A lone phenylalanine, set among tyrosines and charged side chains, marked the helical site examined here. The target was a ribbon-helix-helix domain protein from Capnocytophaga, the antitoxin component of a toxin-antitoxin system, and the binder was an antibody Fv. All structures were computed, and every effect on binding was inferred from those models rather than measured.

Target sequence: MLLEEEFEKALSLKEEPKSSLLMIDLVLLARSENISDKEIKATLRHLFVKYYEEGNNNNGESRDKADKIADLLDAIEYDRV

Starting Fv: VH: QVQLVQSGAEVKKPGASVKVSCKASGYTFTSYGMSWVRQAPGQGLEWMGVIYTGGSTKYAQKLQGRVTMTTDTSTSTAYMELRSLRSDDTAVYYCARQYSGILDVWGQGTTVTVSS VL: DIQMTQSPSSLSASVGDRVTITCRASEDIDDYLSWYQQKPGKAPKLLIYAAGKLQTGVPSRFSGSGSGTDFTLTISSLQPEDFATYYCQQDDDEITFGQGTKLEIK

Residues were numbered sequentially along each chain, not by an antibody convention. In the starting model, the heavy chain lay against target F48 and an acidic stretch running from D67 toward Y78, while the light chain met target R45, V49, Y52 and E53. This design served as the first running best, and each mutant carried a single edit to the running best of the moment.

## Light-chain D31R

For light-chain D31R, the predicted binding verdict was unfavorable. The original aspartate, in CDR-L1, formed a salt bridge with target R45 and also hydrogen-bonded to it through the backbone. Arginine gave up these contacts and made a hydrogen bond to target H46 instead. Reversing the charge placed a positive side chain near a positive target residue, which probably cost more than the new bond returned. The aspartate stayed.

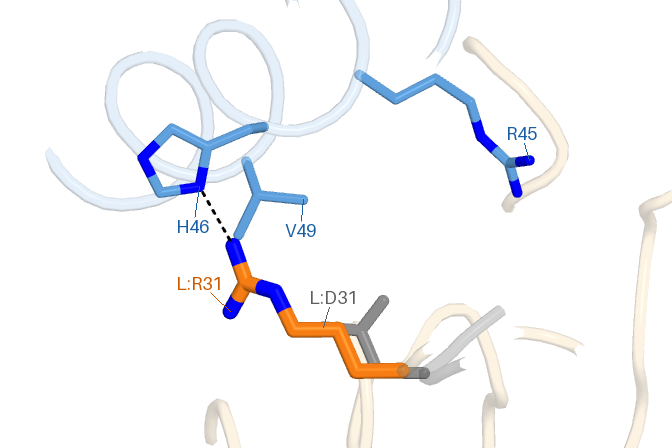
Light-chain D31R is shown with the old side chain in gray, the new one in orange, and target R45, H46 and V49 in blue. Each close-up shows one of several predicted models, with close polar atoms joined by dashes; only those that persist from model to model count as bonds in the text.

## Heavy-chain S100Y

As a result of heavy-chain S100Y, predicted affinity toward the target fell. The small CDR-H3 serine had rested against target F48, whereas tyrosine lay against target R45 and L73. Its neighbor, heavy-chain Y99, gained a hydrogen bond to the backbone of target A66. An aromatic residue might seem a natural partner for a phenylalanine, but this ring settled elsewhere, suggesting that the space beside F48 suited a small side chain. Serine was retained.

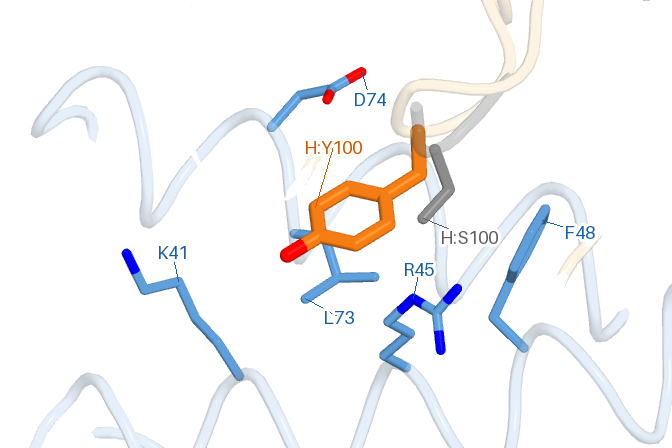
Heavy-chain S100Y is shown with target K41, R45, F48, L73 and D74.

## Heavy-chain Y99F

Heavy-chain Y99F yielded a binder predicted to grip the target less firmly than the running best. This CDR-H3 tyrosine had packed against target F48, Y52, A66, D67 and A70, and hydrogen-bonded to the side chain and backbone of D67. Phenylalanine kept only the packing with F48 and Y52, and light-chain K53 also lost its packing against target E53. The two rings differ only by a hydroxyl, so the comparison suggested that a polar link to D67 helped anchor the loop. The edit was discarded.

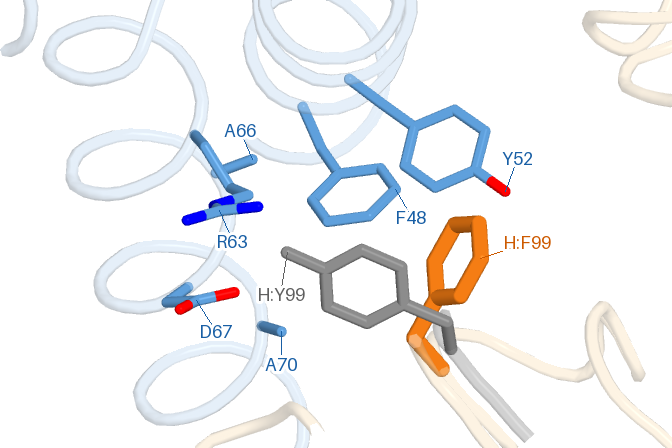
Heavy-chain Y99F is shown with target F48, Y52, R63, A66, D67 and A70.

## Light-chain T56N

Following light-chain T56N, the modelled complex showed essentially unchanged binding. Threonine, in CDR-L2, had only grazed target N56. Asparagine packed against that residue and hydrogen-bonded to its backbone. A polar group at the margin of an interface often just exchanges a bond to water for a bond to protein, which may explain why the closer contact brought no clear benefit. The running best kept its threonine.

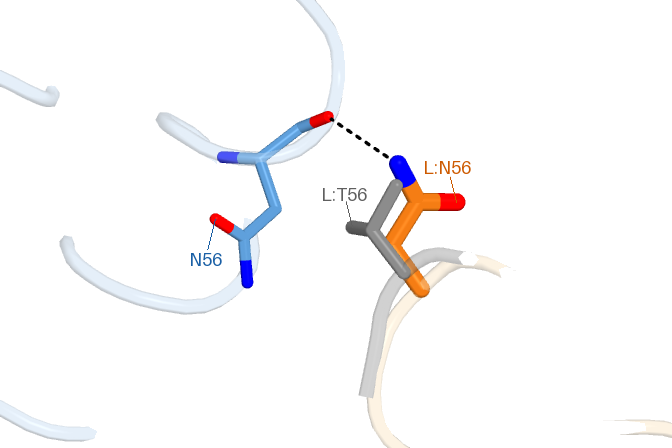
Light-chain T56N is shown beside target N56.

## Heavy-chain Y99R

The computed effect of heavy-chain Y99R on binding was detrimental. Arginine formed salt bridges with target D67 and D71 and packed against F48, D67 and A70, but lacked the tyrosine's contacts with target Y52 and A66. Hydrogen bonds also disappeared elsewhere: heavy-chain Y32 to target D67, heavy-chain Y52 to target D74, and the backbone of light-chain D31 to target R45. The charge matched the local aspartates, yet accommodating the long side chain apparently disturbed the wider interface. This mutant was set aside.

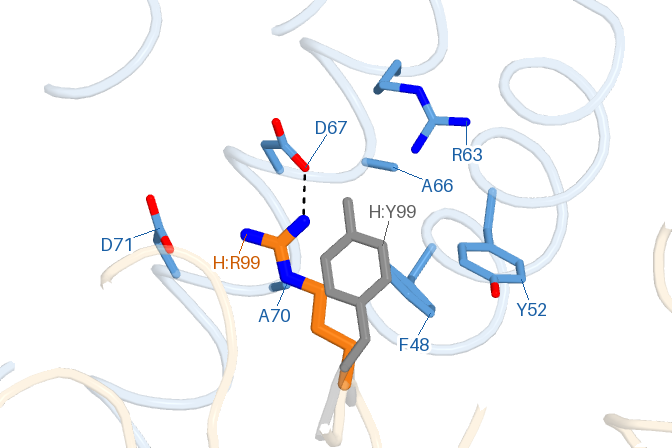
Heavy-chain Y99R is shown with target F48, Y52, R63, A66, D67, A70 and D71.

## Light-chain K53I

Light-chain K53I received an unfavorable binding verdict in the predictions. The CDR-L2 lysine had packed against target V49 and E53 while forming a salt bridge with E53. Isoleucine still touched the glutamate but could not pair with its charge, and it no longer reached the valine. Lysine seemed suited to this mixed patch because it offered a hydrocarbon stem with a charged tip, and it remained in place.

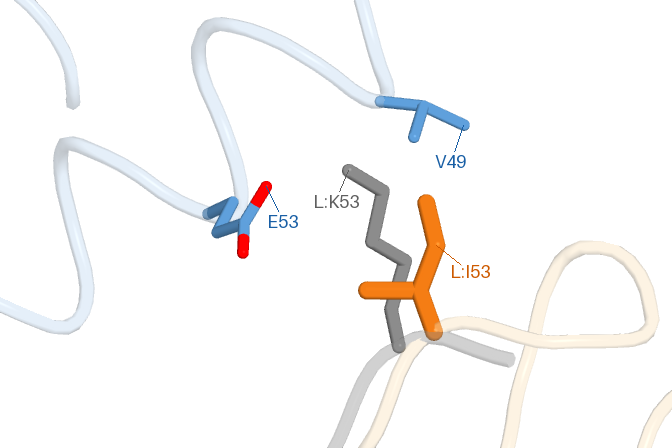
Light-chain K53I is shown with target V49 and E53.

## Heavy-chain T57L

With heavy-chain T57L, affinity toward the target was predicted to decline. Threonine and leucine alike made only glancing contact with target Y78 from this CDR-H2 position, and the adjacent heavy-chain S56 actually gained a hydrogen bond to target R80. The contacts did not explain the decline, and the edit was not kept.

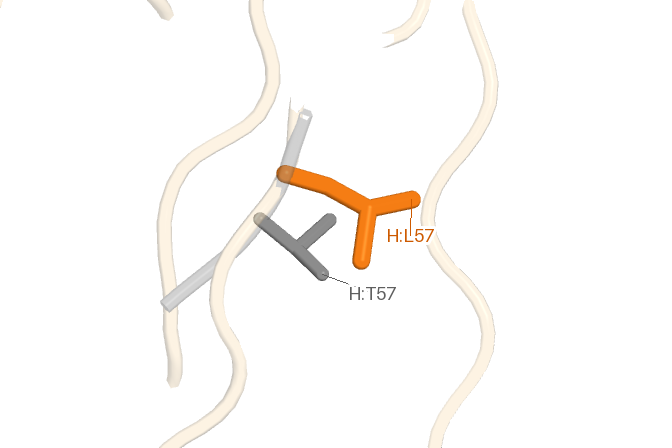
Heavy-chain T57L is shown with no target residue close enough to be drawn.

## Light-chain A50V

Light-chain A50V yielded a binder expected to hold the target far less firmly than the running best. The CDR-L2 alanine had sat directly against target V49. With valine, no reliable binding arrangement could be modelled, so there were no new contacts to inspect. A plausible reading was that the surfaces already fitted closely and left no room for a branched side chain, even one of suitably hydrophobic character. Alanine stayed.

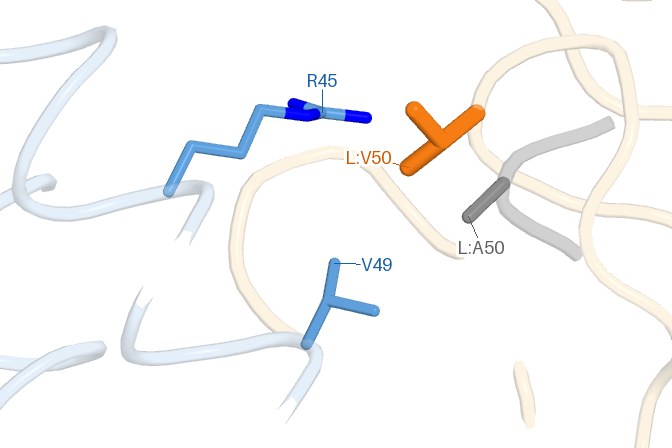
Light-chain A50V is shown with target R45 and V49.

## Heavy-chain T57V

After heavy-chain T57V, predicted binding was about the same. Valine, like threonine, only brushed target Y78. It closely resembles threonine in size and branching but has no hydroxyl. Together with the leucine mutant, this suggested that shape mattered more than polarity here, perhaps for the conformation of the loop. The running best did not change.

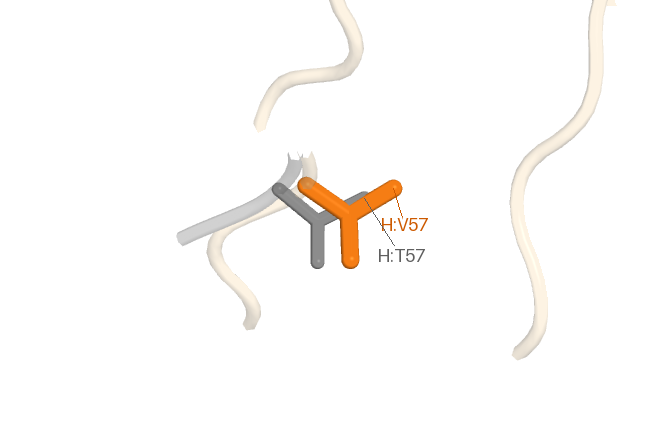
Heavy-chain T57V is shown without target residues, as none lies near enough to be drawn.

## Heavy-chain S56D

The predicted effect of heavy-chain S56D on binding was neutral. Aspartate preserved the CDR-H2 serine's packing against target Y78 and added a salt bridge with target R80, while heavy-chain Y99 gained a hydrogen bond to the backbone of target A66. However, heavy-chain Y32 lost its hydrogen bond to target D67, and heavy-chain Y52 lost its bond to target D74. The gains and losses appeared to cancel, and serine was retained.

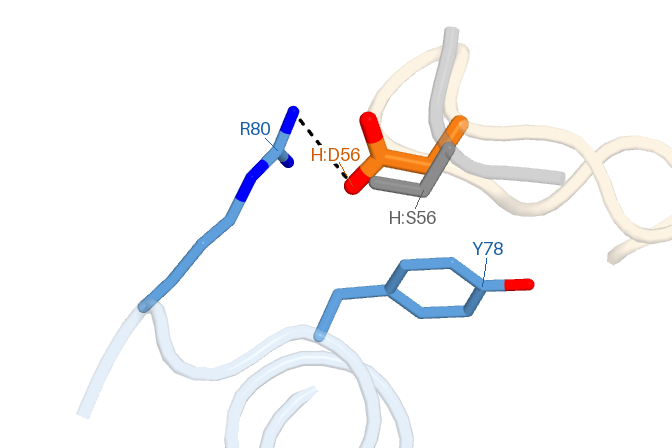
Heavy-chain S56D is shown with target Y78 and R80.

## Heavy-chain Y99Q

For heavy-chain Y99Q, the computed binding verdict was favorable. Glutamine gave up the tyrosine's packing against target Y52, A66 and D67 and its bond to the D67 backbone. It still packed against F48 and A70, and it hydrogen-bonded to target R63 as well as D67. Heavy-chain Y32 switched its hydrogen bond from D67 to R63, and light-chain Q55 lost its bond to target Y52.

An amide can both donate and accept hydrogen bonds, so it probably suited a place between an acidic and a basic residue. Phenylalanine could do neither, and arginine brought a positive charge into the neighborhood of R63. This mutant became the running best.

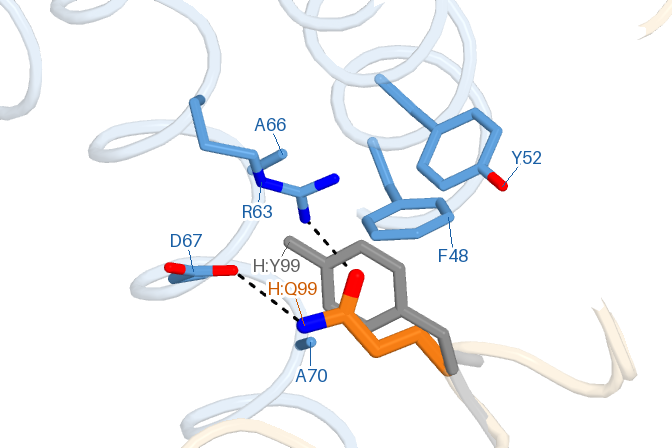
Heavy-chain Y99Q is shown with target F48, Y52, R63, A66, D67 and A70.

## Heavy-chain D104A

As a result of heavy-chain D104A, predicted affinity was neither clearly gained nor lost. The CDR-H3 aspartate had hydrogen-bonded to target Y52, which alanine scarcely reached. Light-chain Q55 regained its bond to that tyrosine, and heavy-chain I102 came to lie against target F48. Meanwhile, heavy-chain Q99 and Y32 lost their bonds to target R63, with Y32 returning to D67. Neighboring residues seemed able to compensate for the missing aspartate, but the edit was not carried forward.

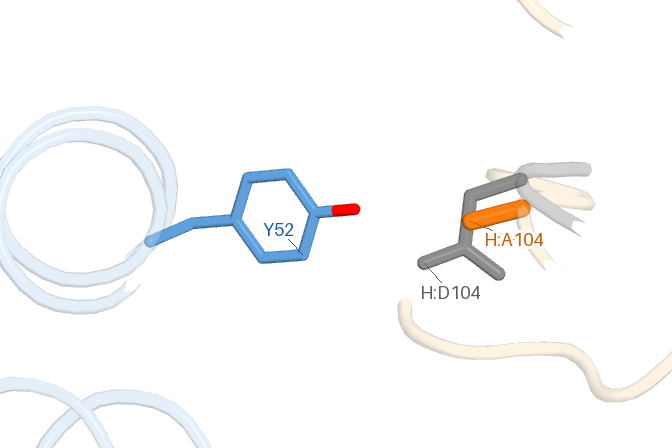
Heavy-chain D104A is shown beside target Y52.

## Light-chain Y32Q

Light-chain Y32Q produced a binder modelled to grip about as firmly as the running best. The CDR-L1 tyrosine had packed against target R45, and glutamine kept that contact while adding a hydrogen bond. At the same time, light-chain D91 lost the salt bridge it made with R45 in the running best, and heavy-chain Y32 lost its bond to target R63. The new bond apparently amounted to an exchange of partners around the arginine, and tyrosine stayed.

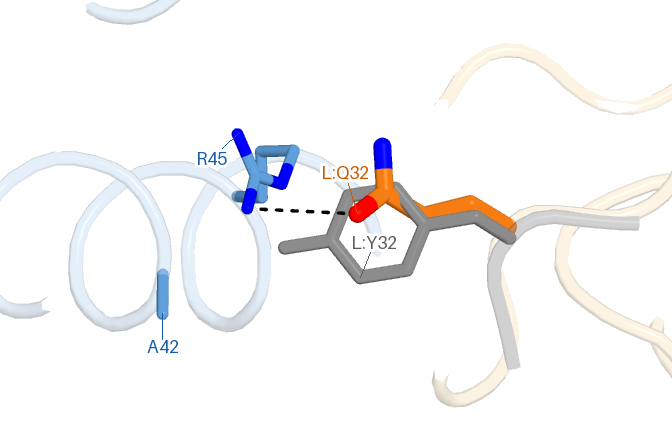
Light-chain Y32Q is shown with target A42 and R45.

## Heavy-chain G54R

Following heavy-chain G54R, the complex showed improved binding in the predictions. The CDR-H2 glycine had made no consistent contact with the target. Arginine formed a salt bridge with target D71 and packed against D79, and the adjacent heavy-chain T53 gained a hydrogen bond to D71. Across the interface, light-chain D31 lost its salt bridge and backbone hydrogen bond with target R45.

Arginine had also reached D71 from heavy-chain position 99, but there it displaced a well-connected residue. Here it brought positive charge to the acidic patch from an unused position, which likely outweighed the losses. The edit joined Y99Q in the running best.

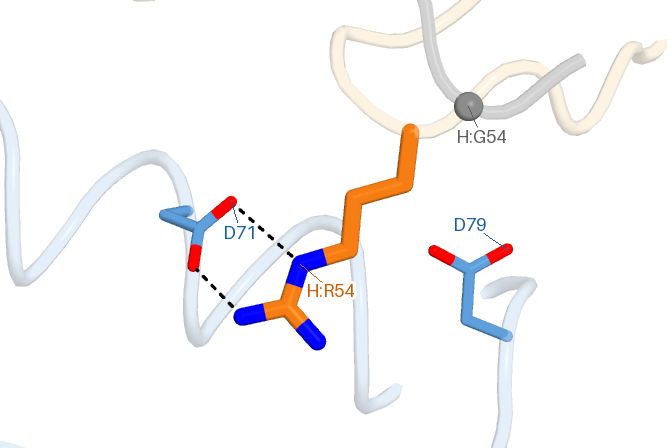
Heavy-chain G54R is shown with target D71 and D79.

## Light-chain Y49H

The effect of light-chain Y49H on modelled binding was detrimental. This framework tyrosine had packed against target Y52. Histidine did so too and added a hydrogen bond to target E53, but light-chain K53 lost its salt bridge to that glutamate. Heavy-chain S100 also lost the hydrogen bonds it made to target R45 in the running best. Heavy-chain S31 gained a bond to target D67, and light-chain D31 recovered its salt bridge with R45, though these gains evidently fell short. Histidine may have competed with the lysine for E53, and tyrosine was retained.

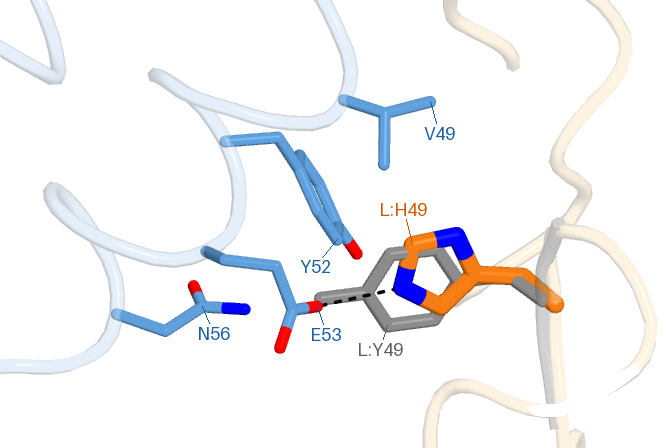
Light-chain Y49H is shown with target V49, Y52, E53 and N56.

## Heavy-chain Q99M

For heavy-chain Q99M, the predicted binding verdict was strongly unfavorable. Methionine packed against target F48, Y52, A66 and D67, but lost the glutamine's contact with A70 and its hydrogen bonds to R63 and D67. Heavy-chain S100 also lost a hydrogen bond to target R45. New contacts arose between heavy-chain I102 and target F48, and between the backbones of heavy-chain T57 and K58 and target Y78. As with phenylalanine, nonpolar packing seemed a poor substitute for hydrogen bonding at this position. Glutamine stayed.

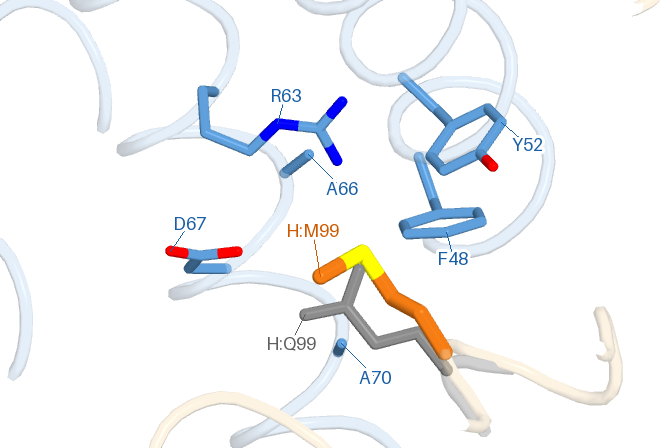
Heavy-chain Q99M is shown with target F48, Y52, R63, A66, D67 and A70.

## The resulting design

The best design overall carried heavy-chain Y99Q and G54R with an unchanged light chain. Its interface was modelled with confidence, and it was predicted to bind far better than the starting Fv.

Final Fv: VH: QVQLVQSGAEVKKPGASVKVSCKASGYTFTSYGMSWVRQAPGQGLEWMGVIYTRGSTKYAQKLQGRVTMTTDTSTSTAYMELRSLRSDDTAVYYCARQQSGILDVWGQGTTVTVSS VL: DIQMTQSPSSLSASVGDRVTITCRASEDIDDYLSWYQQKPGKAPKLLIYAAGKLQTGVPSRFSGSGSGTDFTLTISSLQPEDFATYYCQQDDDEITFGQGTKLEIK

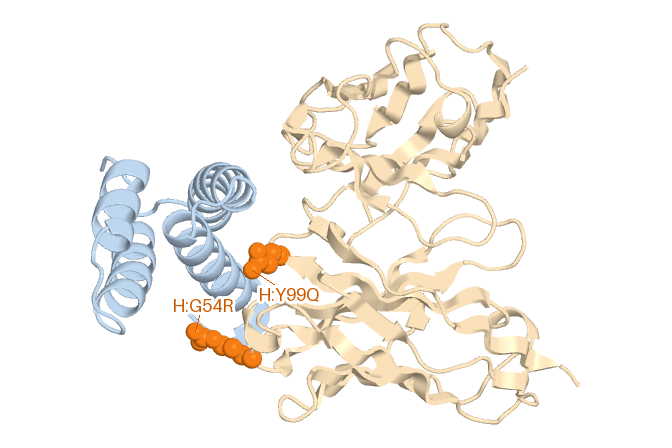
The whole final complex is shown with the target in pale blue, the binder in pale orange, and the side chains that differ from the start as orange spheres.

At the center of the site, the predictions favored an uncharged, hydrogen-bonding side chain at heavy-chain 99. Glutamine did best, lying against target F48 and A70 while linking R63 and D67, with a small serine beside it at heavy-chain 100. They also favored arginine at heavy-chain 54 for the acidic patch of target D71 and D79. Nearby, heavy-chain Y52, S56 and K58 gathered around target Y78, and K58 paired with E77.

On the light chain, the models preferred alanine at 50 against target V49, tyrosine at 49 against target Y52, and lysine at 53 opposite target E53. Target R45 was met by light-chain Y32 and D91 together with heavy-chain S100. The predictions disfavored positive charge at light-chain 31, added bulk at light-chain 50 or heavy-chain 100, leucine at heavy-chain 57, and nonpolar or positively charged replacements at heavy-chain 99. New polar contacts offered little predicted benefit when they lay at the margin or merely displaced existing ones.